# Reworking a small helical binder against a phage Nudix hydrolase domain

The target is a Nudix hydrolase domain-containing protein from Tevenvirinae.

Target sequence: MEHSAGIIFYNKKTQKVLLAHATETPYWGIPKGHIDPGEDAIAAAIRETKEEIGFDVHSYDLIDFGVKYYIPKKDLHIFIYNGSELPIASECVCTAWFYKDERKVFEMDRFEWVSVSDIPKYCNPSMSNLIASFF

Starting binder: QLTLAEKTRIVARKHGPDIAYGYFLRQSMRHFKKILEANPKNSRISGFAERVLRVLSRLQRAWKARNQ

Predicted structure:
Amino acid sequence: MEHSAGIIFYNKKTQKVLLAHATETPYWGIPKGHIDPGEDAIAAAIRETKEEIGFDVHSYDLIDFGVKYYIPKKDLHIFIYNGSELPIASECVCTAWFYKDERKVFEMDRFEWVSVSDIPKYCNPSMSNLIASFF
Amino acid sequence: QLTLAEKTRIVARKHGPDIAYGYFLRQSMRHFKKILEANPKNSRISGFAERVLRVLSRLQRAWKARNQ
């Protein structure tokens, strides 16, 4: 069983969730990644969010919603961001990268605030169901 | 303080060798990215780190494909 952690950013005024687009795929998702051995879930969520969207999160701005099912053999520890300052999509930046052939590919290349009702148009069914469960 | 090899062996005992391999690849990529970032103007060191990162990236993508 793989364990990952992630953060949902929700704007109550607009009823939108922040999503990041996985480069060269059709899919969007919340910032998330593997919890390393010896790392707690909240630290992993903060680290992955900095790497994937370039936004600094303090632990006191996170509400812990526990471990949720995601896909076979993988679960997600979900936090919801409750801080006063929200990420600005146009200022988000991903610094997590890998080589694909001879070129550097950043893991995320686009960022959007997406209405909760539109989430199924952006995310695969597993991510859509996960996000929907909080609304 | 445990080395990467020791941590990987602990992961293998607890979660099996394939999960441990994924962990090893992630940590190795982090290590060589740090080397690359710390040595932007040393072409010998940065060139070596880039070559290793290309191999690690290919292995990581193959590992992810097997574990989808």

Every structure and every effect described here was computed by a structure prediction model; nobody has measured binding.

Trial 1. The first design carries Tyr23Leu/Arg30Tyr, both on the binder's second helix. In the starting binder, Tyr23 lies against the target's Pro37, while Arg30 forms a salt bridge with the target's Asp36 and sits near Arg47, a like charge. Carrying Tyr23Leu/Arg30Tyr, the binder is predicted to attach to the target less firmly. The model finds no placement it trusts, so there are no new contacts to read. The pair removes an aromatic ring from beside a proline and a positive charge from beside an acid, and either loss could plausibly hurt.

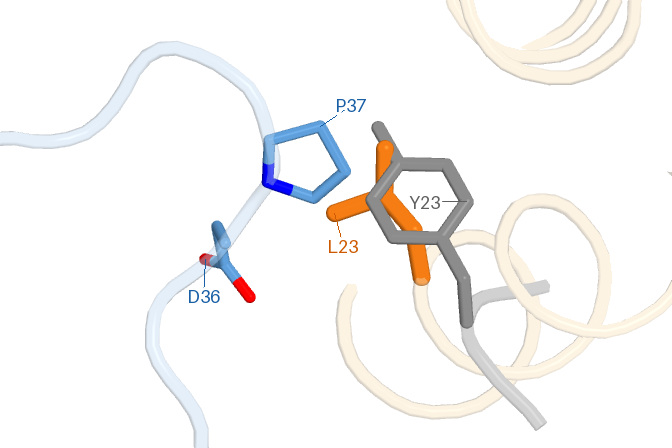
Tyr23Leu on the binder, with the old side chain in gray, the new one in orange and the target's Asp36 and Pro37 in blue. Each close-up shows one of several predicted models, with close polar atoms joined by dashes; the discussion ignores those that don't recur across predictions.

Trial 2. Against the unchanged starting binder, the next design carries Ser43Glu/Ser57Asp. Ser43 is in a loop and has no lasting contact with the target. Ser57, on the third helix, rests on the target's Tyr99 and its side chain hydrogen-bonds to that residue's backbone. The Ser43Glu/Ser57Asp variant — drop; it is predicted to bind the target far worse. No reliable pose comes back. One likely problem is the negative charge placed at position 57, since the target's Asp101 and Glu102 follow closely after Tyr99, but the two mutations are not separated.

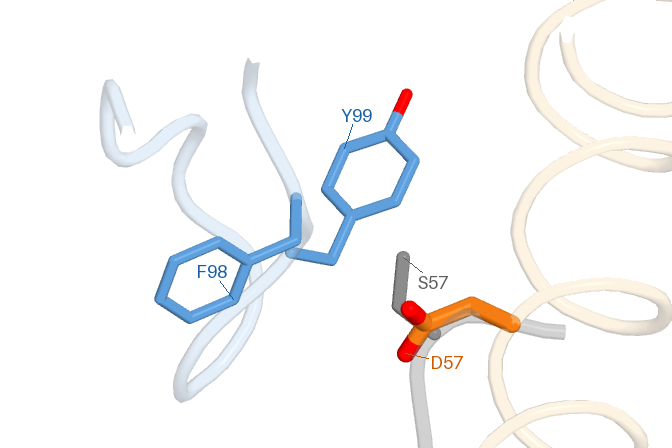
Ser57Asp on the binder, shown with the target's Phe98 and Tyr99.

Trial 3. The starting binder is still the incumbent, and the single mutation is now Ile19Val on the second helix. Ile19 only grazes the target's Met1. So here's the deal with the Ile19Val variant: it is predicted to bind the target about the same. Val19 makes no lasting contact of its own. Trimming a side chain that did so little would be expected to cost little.

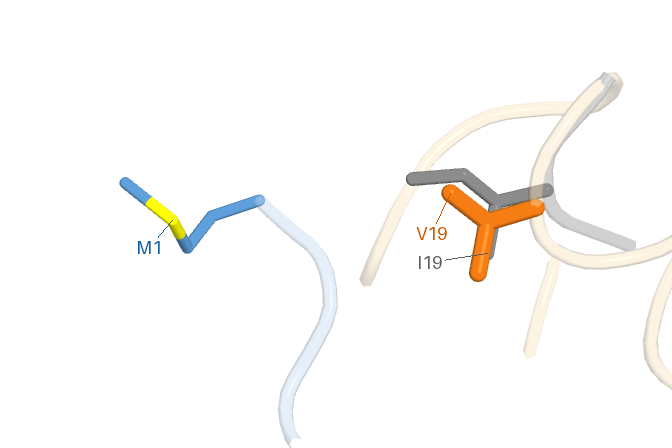
Ile19Val on the binder, shown with the target's Met1.

Trial 4. The incumbent is unchanged, and the design tests Leu53Phe. Leu53, on the third helix, packs against the target's Tyr99. Predicted binding by the Leu53Phe variant trails that of the incumbent by a wide margin. The model cannot settle on a pose, so Phe53 has no dependable contacts. Phenylalanine is just as greasy as leucine but larger, which suggests that space is the difficulty here, not polarity.

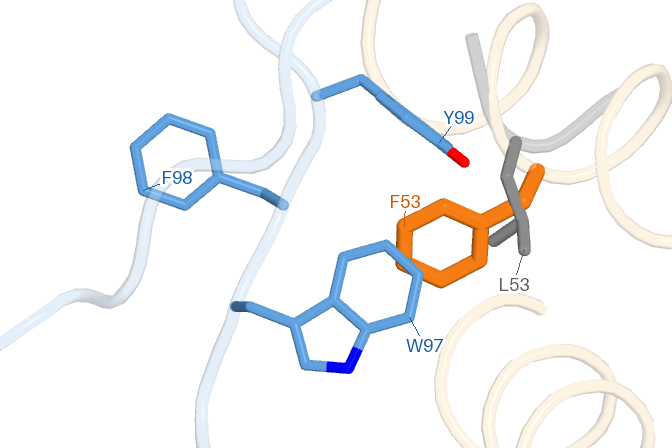
Leu53Phe on the binder, shown with the target's Trp97, Phe98 and Tyr99.

Trial 5. Again starting from the original binder, this design combines Ile19Val with Tyr23Phe. Ile19 brushes Met1 of the target, and Tyr23 packs on Pro37. Carrying Ile19Val/Tyr23Phe, the binder is predicted to attach with equal firmness. Phe23 stays against Pro37, and Val19 lightly touches Met1 and Glu2. Elsewhere, the binder's Trp63 now packs on Glu2, while its Arg26 loses a salt bridge with Asp36. Keeping an aromatic ring against the proline probably helps position 23 tolerate the change.

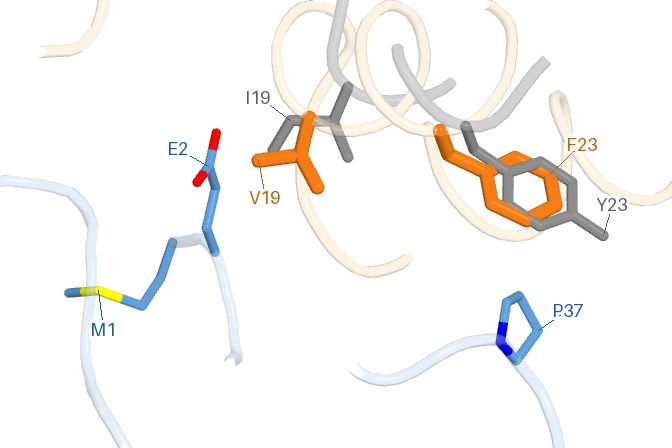
Ile19Val and Tyr23Phe on the binder, shown with the target's Met1, Glu2 and Pro37.

Trial 6. The starting binder remains the reference for Arg30Gln/Leu53Met. Arg30 pairs with the target's Asp36, close to Arg47, and Leu53 packs on Tyr99. The Arg30Gln/Leu53Met variant — drop; it is predicted to bind the target worse. There is no trustworthy pose to inspect. Glutamine is polar but uncharged, so it cannot replace the salt bridge; methionine stays nonpolar but has a different shape from leucine. The design does not show which change matters more.

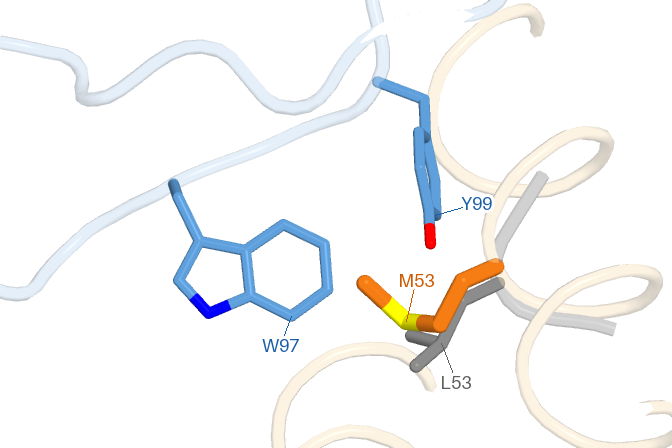
Leu53Met on the binder, shown with the target's Trp97 and Tyr99.

Trial 7. Still on the original background, the mutations are Met29Gln/Arg54Ile. Met29, on the second helix, packs on the target's Phe98. Arg54, on the third, packs on Tyr99 and forms a salt bridge with Glu102. So here's the deal with the Met29Gln/Arg54Ile variant: it is predicted to bind the target about the same. Gln29 has no steady contact, whereas Ile54 packs on both Tyr99 and Glu102. The binder's Glu50 gains a hydrogen bond to Tyr99 and Trp63 packs on Glu2, but Arg61 no longer packs on Phe98. Gains and losses may offset one another.

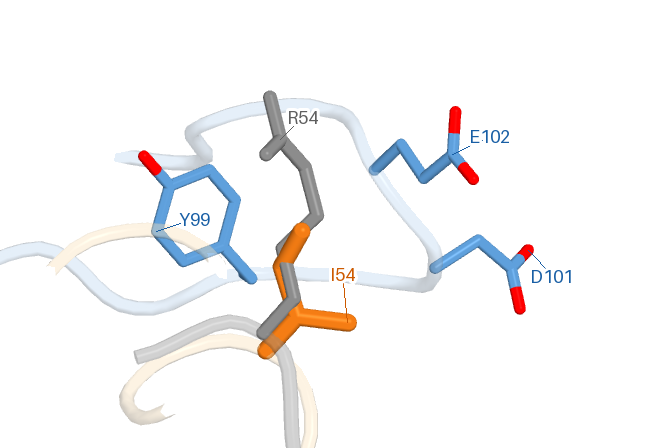
Arg54Ile on the binder, shown with the target's Tyr99, Asp101 and Glu102.

Trial 8. With the incumbent unchanged, the design carries Arg26Tyr/Arg61Met. Arg26 packs on the target's His34 and forms a salt bridge with Asp36; Arg61 lies along Phe98 and Lys100. Predicted binding by the Arg26Tyr/Arg61Met variant falls far behind that of the incumbent. The computed pose is too uncertain to give contacts. Both replacements discard a positive charge, and tyrosine cannot form the salt bridge to Asp36 that arginine did, though the blame cannot be divided between the two sites.

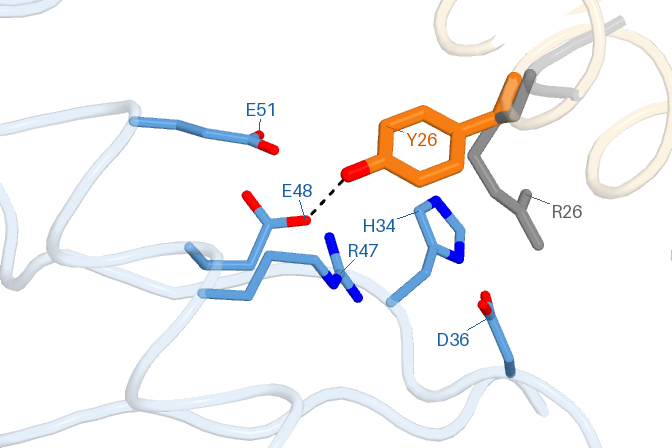
Arg26Tyr on the binder, shown with the target's His34, Asp36, Arg47, Glu48 and Glu51.

Trial 9. The next pair on the starting binder is Lys33Met/Glu50Asp. Lys33 packs on the target's Trp97 and its side chain hydrogen-bonds to that residue's backbone. Glu50 has only a marginal contact with Tyr99. Carrying Lys33Met/Glu50Asp, the binder is predicted to attach much less firmly. Once more, the model offers no pose worth reading. Methionine could still pack on a tryptophan but cannot supply lysine's hydrogen bond, a plausible part of the loss.

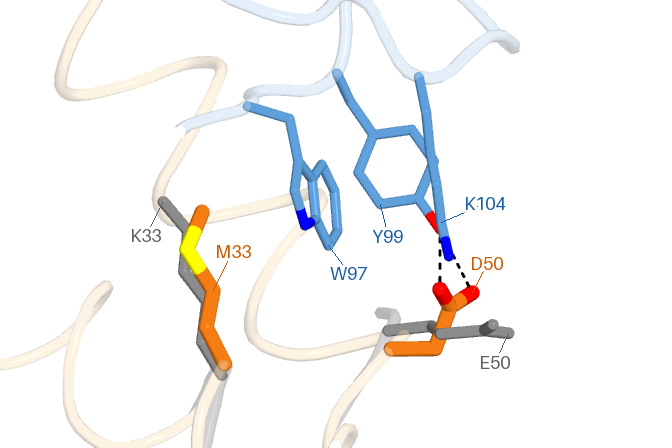
Lys33Met and Glu50Asp on the binder, shown with the target's Trp97, Tyr99 and Lys104.

Trial 10. Position 53 returns on the same background, this time as Leu53Tyr alone. The leucine being replaced packs on the target's Tyr99. The Leu53Tyr variant — drop; it is predicted to bind the target far worse. The binder's placement is left unresolved. Tyrosine, like phenylalanine, is bulkier than leucine, so crowding remains a reasonable inference.

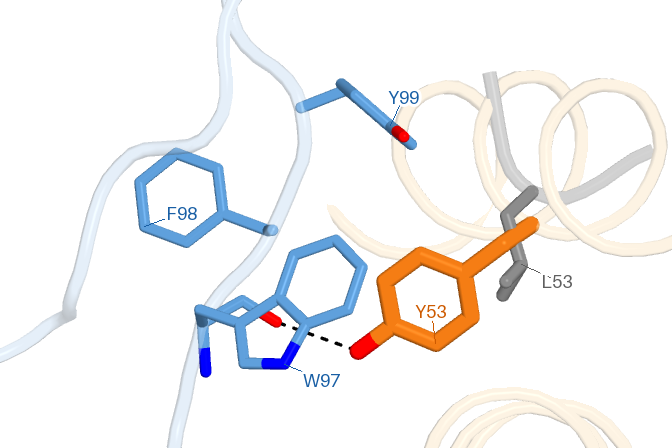
Leu53Tyr on the binder, shown with the target's Trp97, Phe98 and Tyr99.

Trial 11. The design now pairs Leu53Tyr with Arg54Asn, again on the starting binder. Leu53 and Arg54 both pack on the target's Tyr99, and Arg54 also has its salt bridge with Glu102. So here's the deal with the Leu53Tyr/Arg54Asn variant: it is predicted to bind the target far worse. No pose can be relied on. Leu53Tyr has the same predicted effect alone, so this result says little about Asn54, although asparagine does give up the charge that met Glu102.

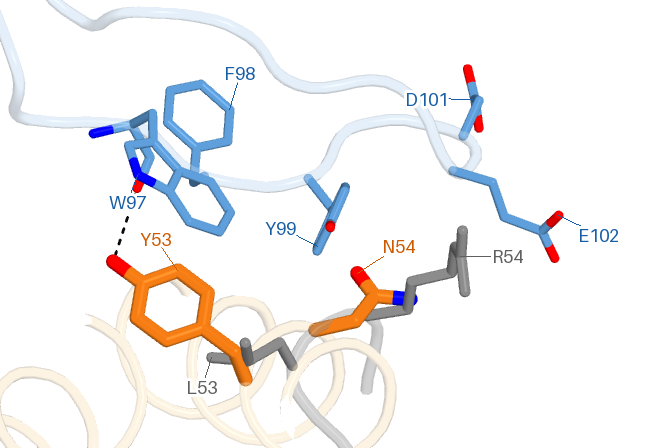
Leu53Tyr and Arg54Asn on the binder, shown with the target's Trp97, Phe98, Tyr99, Asp101 and Glu102.

Trial 12. From the starting binder, the mutations are Glu50Lys/Arg54Ile. Glu50 barely reaches the target's Tyr99; Arg54 packs on Tyr99 and pairs with Glu102. Predicted binding by the Glu50Lys/Arg54Ile variant far surpasses that of the incumbent, so both mutations are carried forward. Lys50 now packs on Tyr99, and Ile54 packs on Tyr99, Asp101 and Glu102. Replacing a negative charge with a positive one near this acidic stretch probably helps, but the pair's benefit cannot be assigned to either residue.

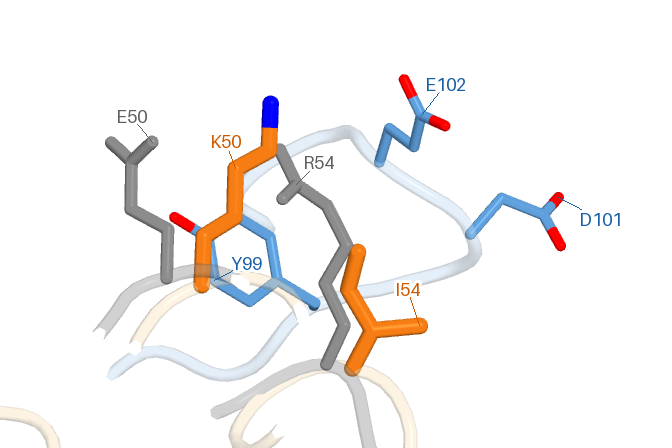
Glu50Lys and Arg54Ile on the binder, shown with the target's Tyr99, Asp101 and Glu102.

Trial 13. With Lys50 and Ile54 in place, the next design carries Arg26Gln. Arg26 packs on the target's His34 and forms a salt bridge with Asp36. Carrying Arg26Gln, the binder is predicted to attach less firmly. Gln26 makes only slight contact with His34, Asp36 and Glu48, and the binder's Trp63 loses its packing on His34. The missing positive charge is the likeliest cause, since glutamine cannot form a salt bridge.

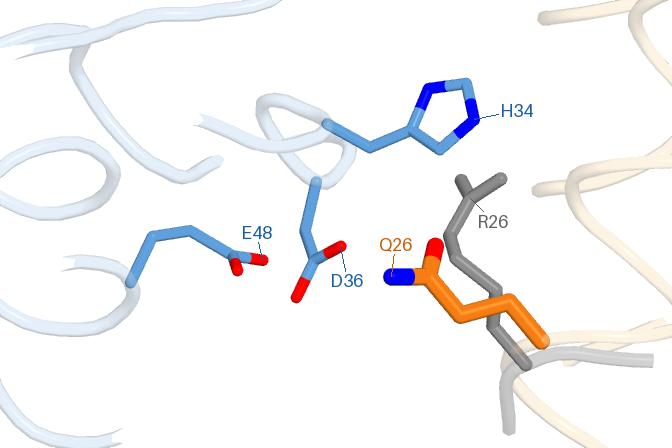
Arg26Gln on the binder, shown with the target's His34, Asp36 and Glu48.

Trial 14. The Lys50/Ile54 binder is still the incumbent, now tested with Arg61Val/Arg66Leu. Arg61 packs on the target's Phe98 and Lys100, and its side chain hydrogen-bonds to the backbone of Tyr99. Arg66 has no steady partner. The Arg61Val/Arg66Leu variant — drop; it is predicted to bind the target worse. Neither new residue makes a lasting contact. Valine is shorter than arginine and its side chain cannot hydrogen-bond, which would account for the contacts lost at position 61.

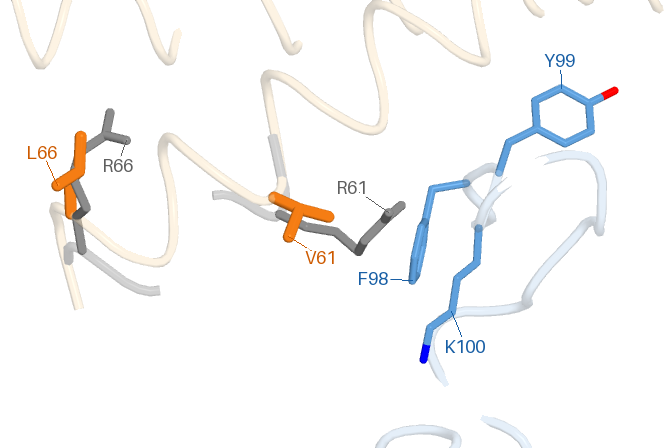
Arg61Val and Arg66Leu on the binder, shown with the target's Phe98, Tyr99 and Lys100.

Trial 15. On the same incumbent, the mutation is His15Gln, on the first helix. His15 has no steady contact with the target. So here's the deal with the His15Gln variant: it is predicted to bind the target better, and Gln15 joins the incumbent. Its side chain hydrogen-bonds to the backbone of the target's Met1. A polar side chain that finds a partner where the old one had none is a plausible source of the gain.

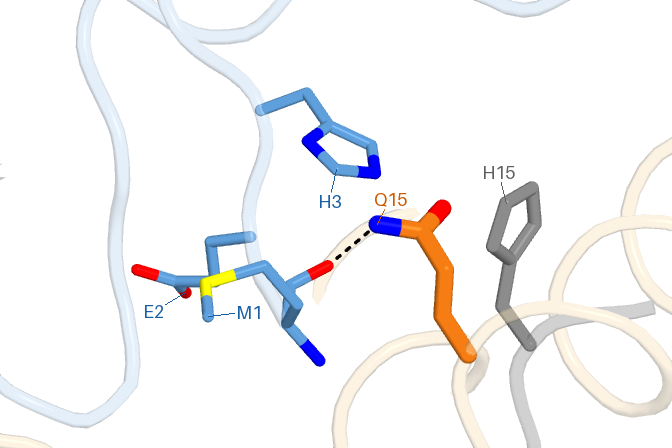
His15Gln on the binder, shown with the target's Met1, Glu2 and His3.

Trial 16. The binder with Gln15, Lys50 and Ile54 now receives Ile19Val/Gln60Arg. In this background Ile19 packs on the target's Met1 and Glu2, while Gln60 touches nothing steadily. Predicted binding by the Ile19Val/Gln60Arg variant surpasses that of the incumbent, and both mutations are kept. Val19 packs on Glu2 alone, and Arg60 has no lasting contact. Val11 now packs on His34. Gln15 trades its side-chain bond to the Met1 backbone for a backbone-to-backbone bond there, and its side chain now bonds to the backbone of His3. Gln27 loses its hydrogen bond to Asp36. These shifts may contribute, but the contacts do not explain what Arg60 adds.

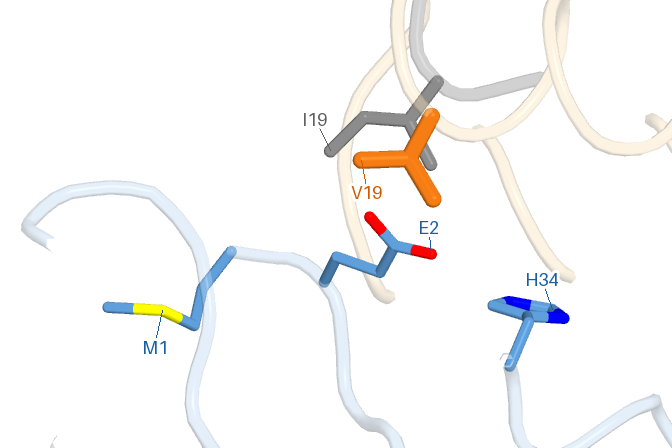
Ile19Val on the binder, shown with the target's Met1, Glu2 and His34.

Trial 17. The updated incumbent is tested with Arg30Lys/Lys64Val. Arg30 now forms salt bridges with the target's Asp36 and Glu51, still near Arg47; Lys64 just reaches Glu107. Carrying Arg30Lys/Lys64Val, the binder is predicted to attach with equal firmness, so the incumbent stands. Lys30 keeps the salt bridge to Glu51 but not the one to Asp36, and remains close to Arg47. Val64 has no steady contact, while Ser57 additionally packs on Phe98. Preserving the positive charge at position 30 probably limits the cost.

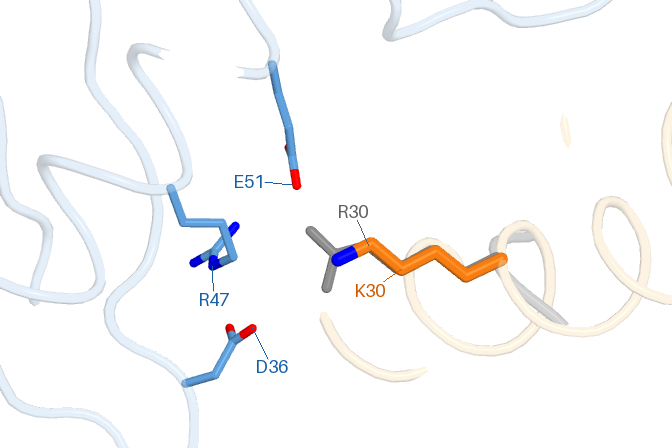
Arg30Lys on the binder, shown with the target's Asp36, Arg47 and Glu51.

The best design overall is therefore the one from trial 16, with His15Gln/Ile19Val/Glu50Lys/Arg54Ile/Gln60Arg relative to the start. It is predicted to bind far better than the starting binder, and the model is confident of its interface.

Final binder: QLTLAEKTRIVARKQGPDVAYGYFLRQSMRHFKKILEANPKNSRISGFAKRVLIVLSRLRRAWKARNQ

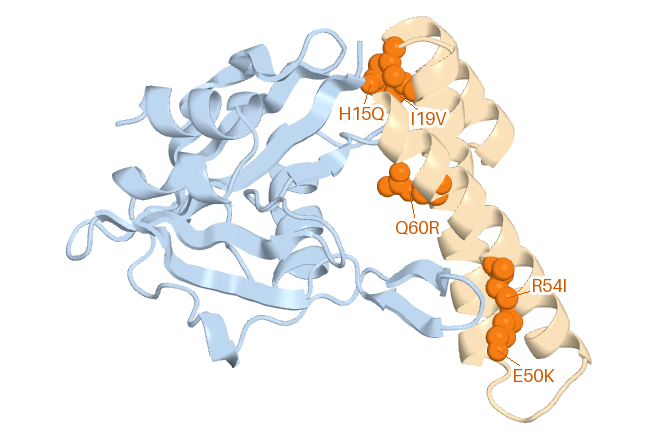
The whole final complex, with the target in pale blue, the binder in pale orange and the side chains that differ from the start as orange spheres.

What this target wants from a binder, as far as the predictions show, is a mix of well-sized nonpolar contacts and well-placed positive charge. On the third helix, position 53 favors leucine against Tyr99: phenylalanine and tyrosine each fail alone, and methionine fares worse in a pair. Beside it, lysine at 50 and isoleucine at 54 are favored together; in the final model Lys50 also forms a salt bridge with Glu102.

On the second helix, arginine at 26 is favored near His34 and Asp36, and even polar glutamine is a poor substitute. Position 30 appears to want a positive charge facing Asp36 and Glu51: lysine is tolerated, while the uncharged replacements occur only in weaker pairs. An aromatic residue at 23 suits Pro37. Lysine at 33, serine at 57 and arginine at 61 all hydrogen-bond to the target's backbone and are best kept, though their replacements were tested only in pairs. Position 29 is less certain, since glutamine there came with a mutation that may have compensated.

At the target's first residues, glutamine at 15 is favored for its hydrogen bonds, and a small nonpolar residue at 19 is enough. The predictions advise against bulky rings at 53, loss of positive charge at 26 and, more tentatively, added negative charge at 57.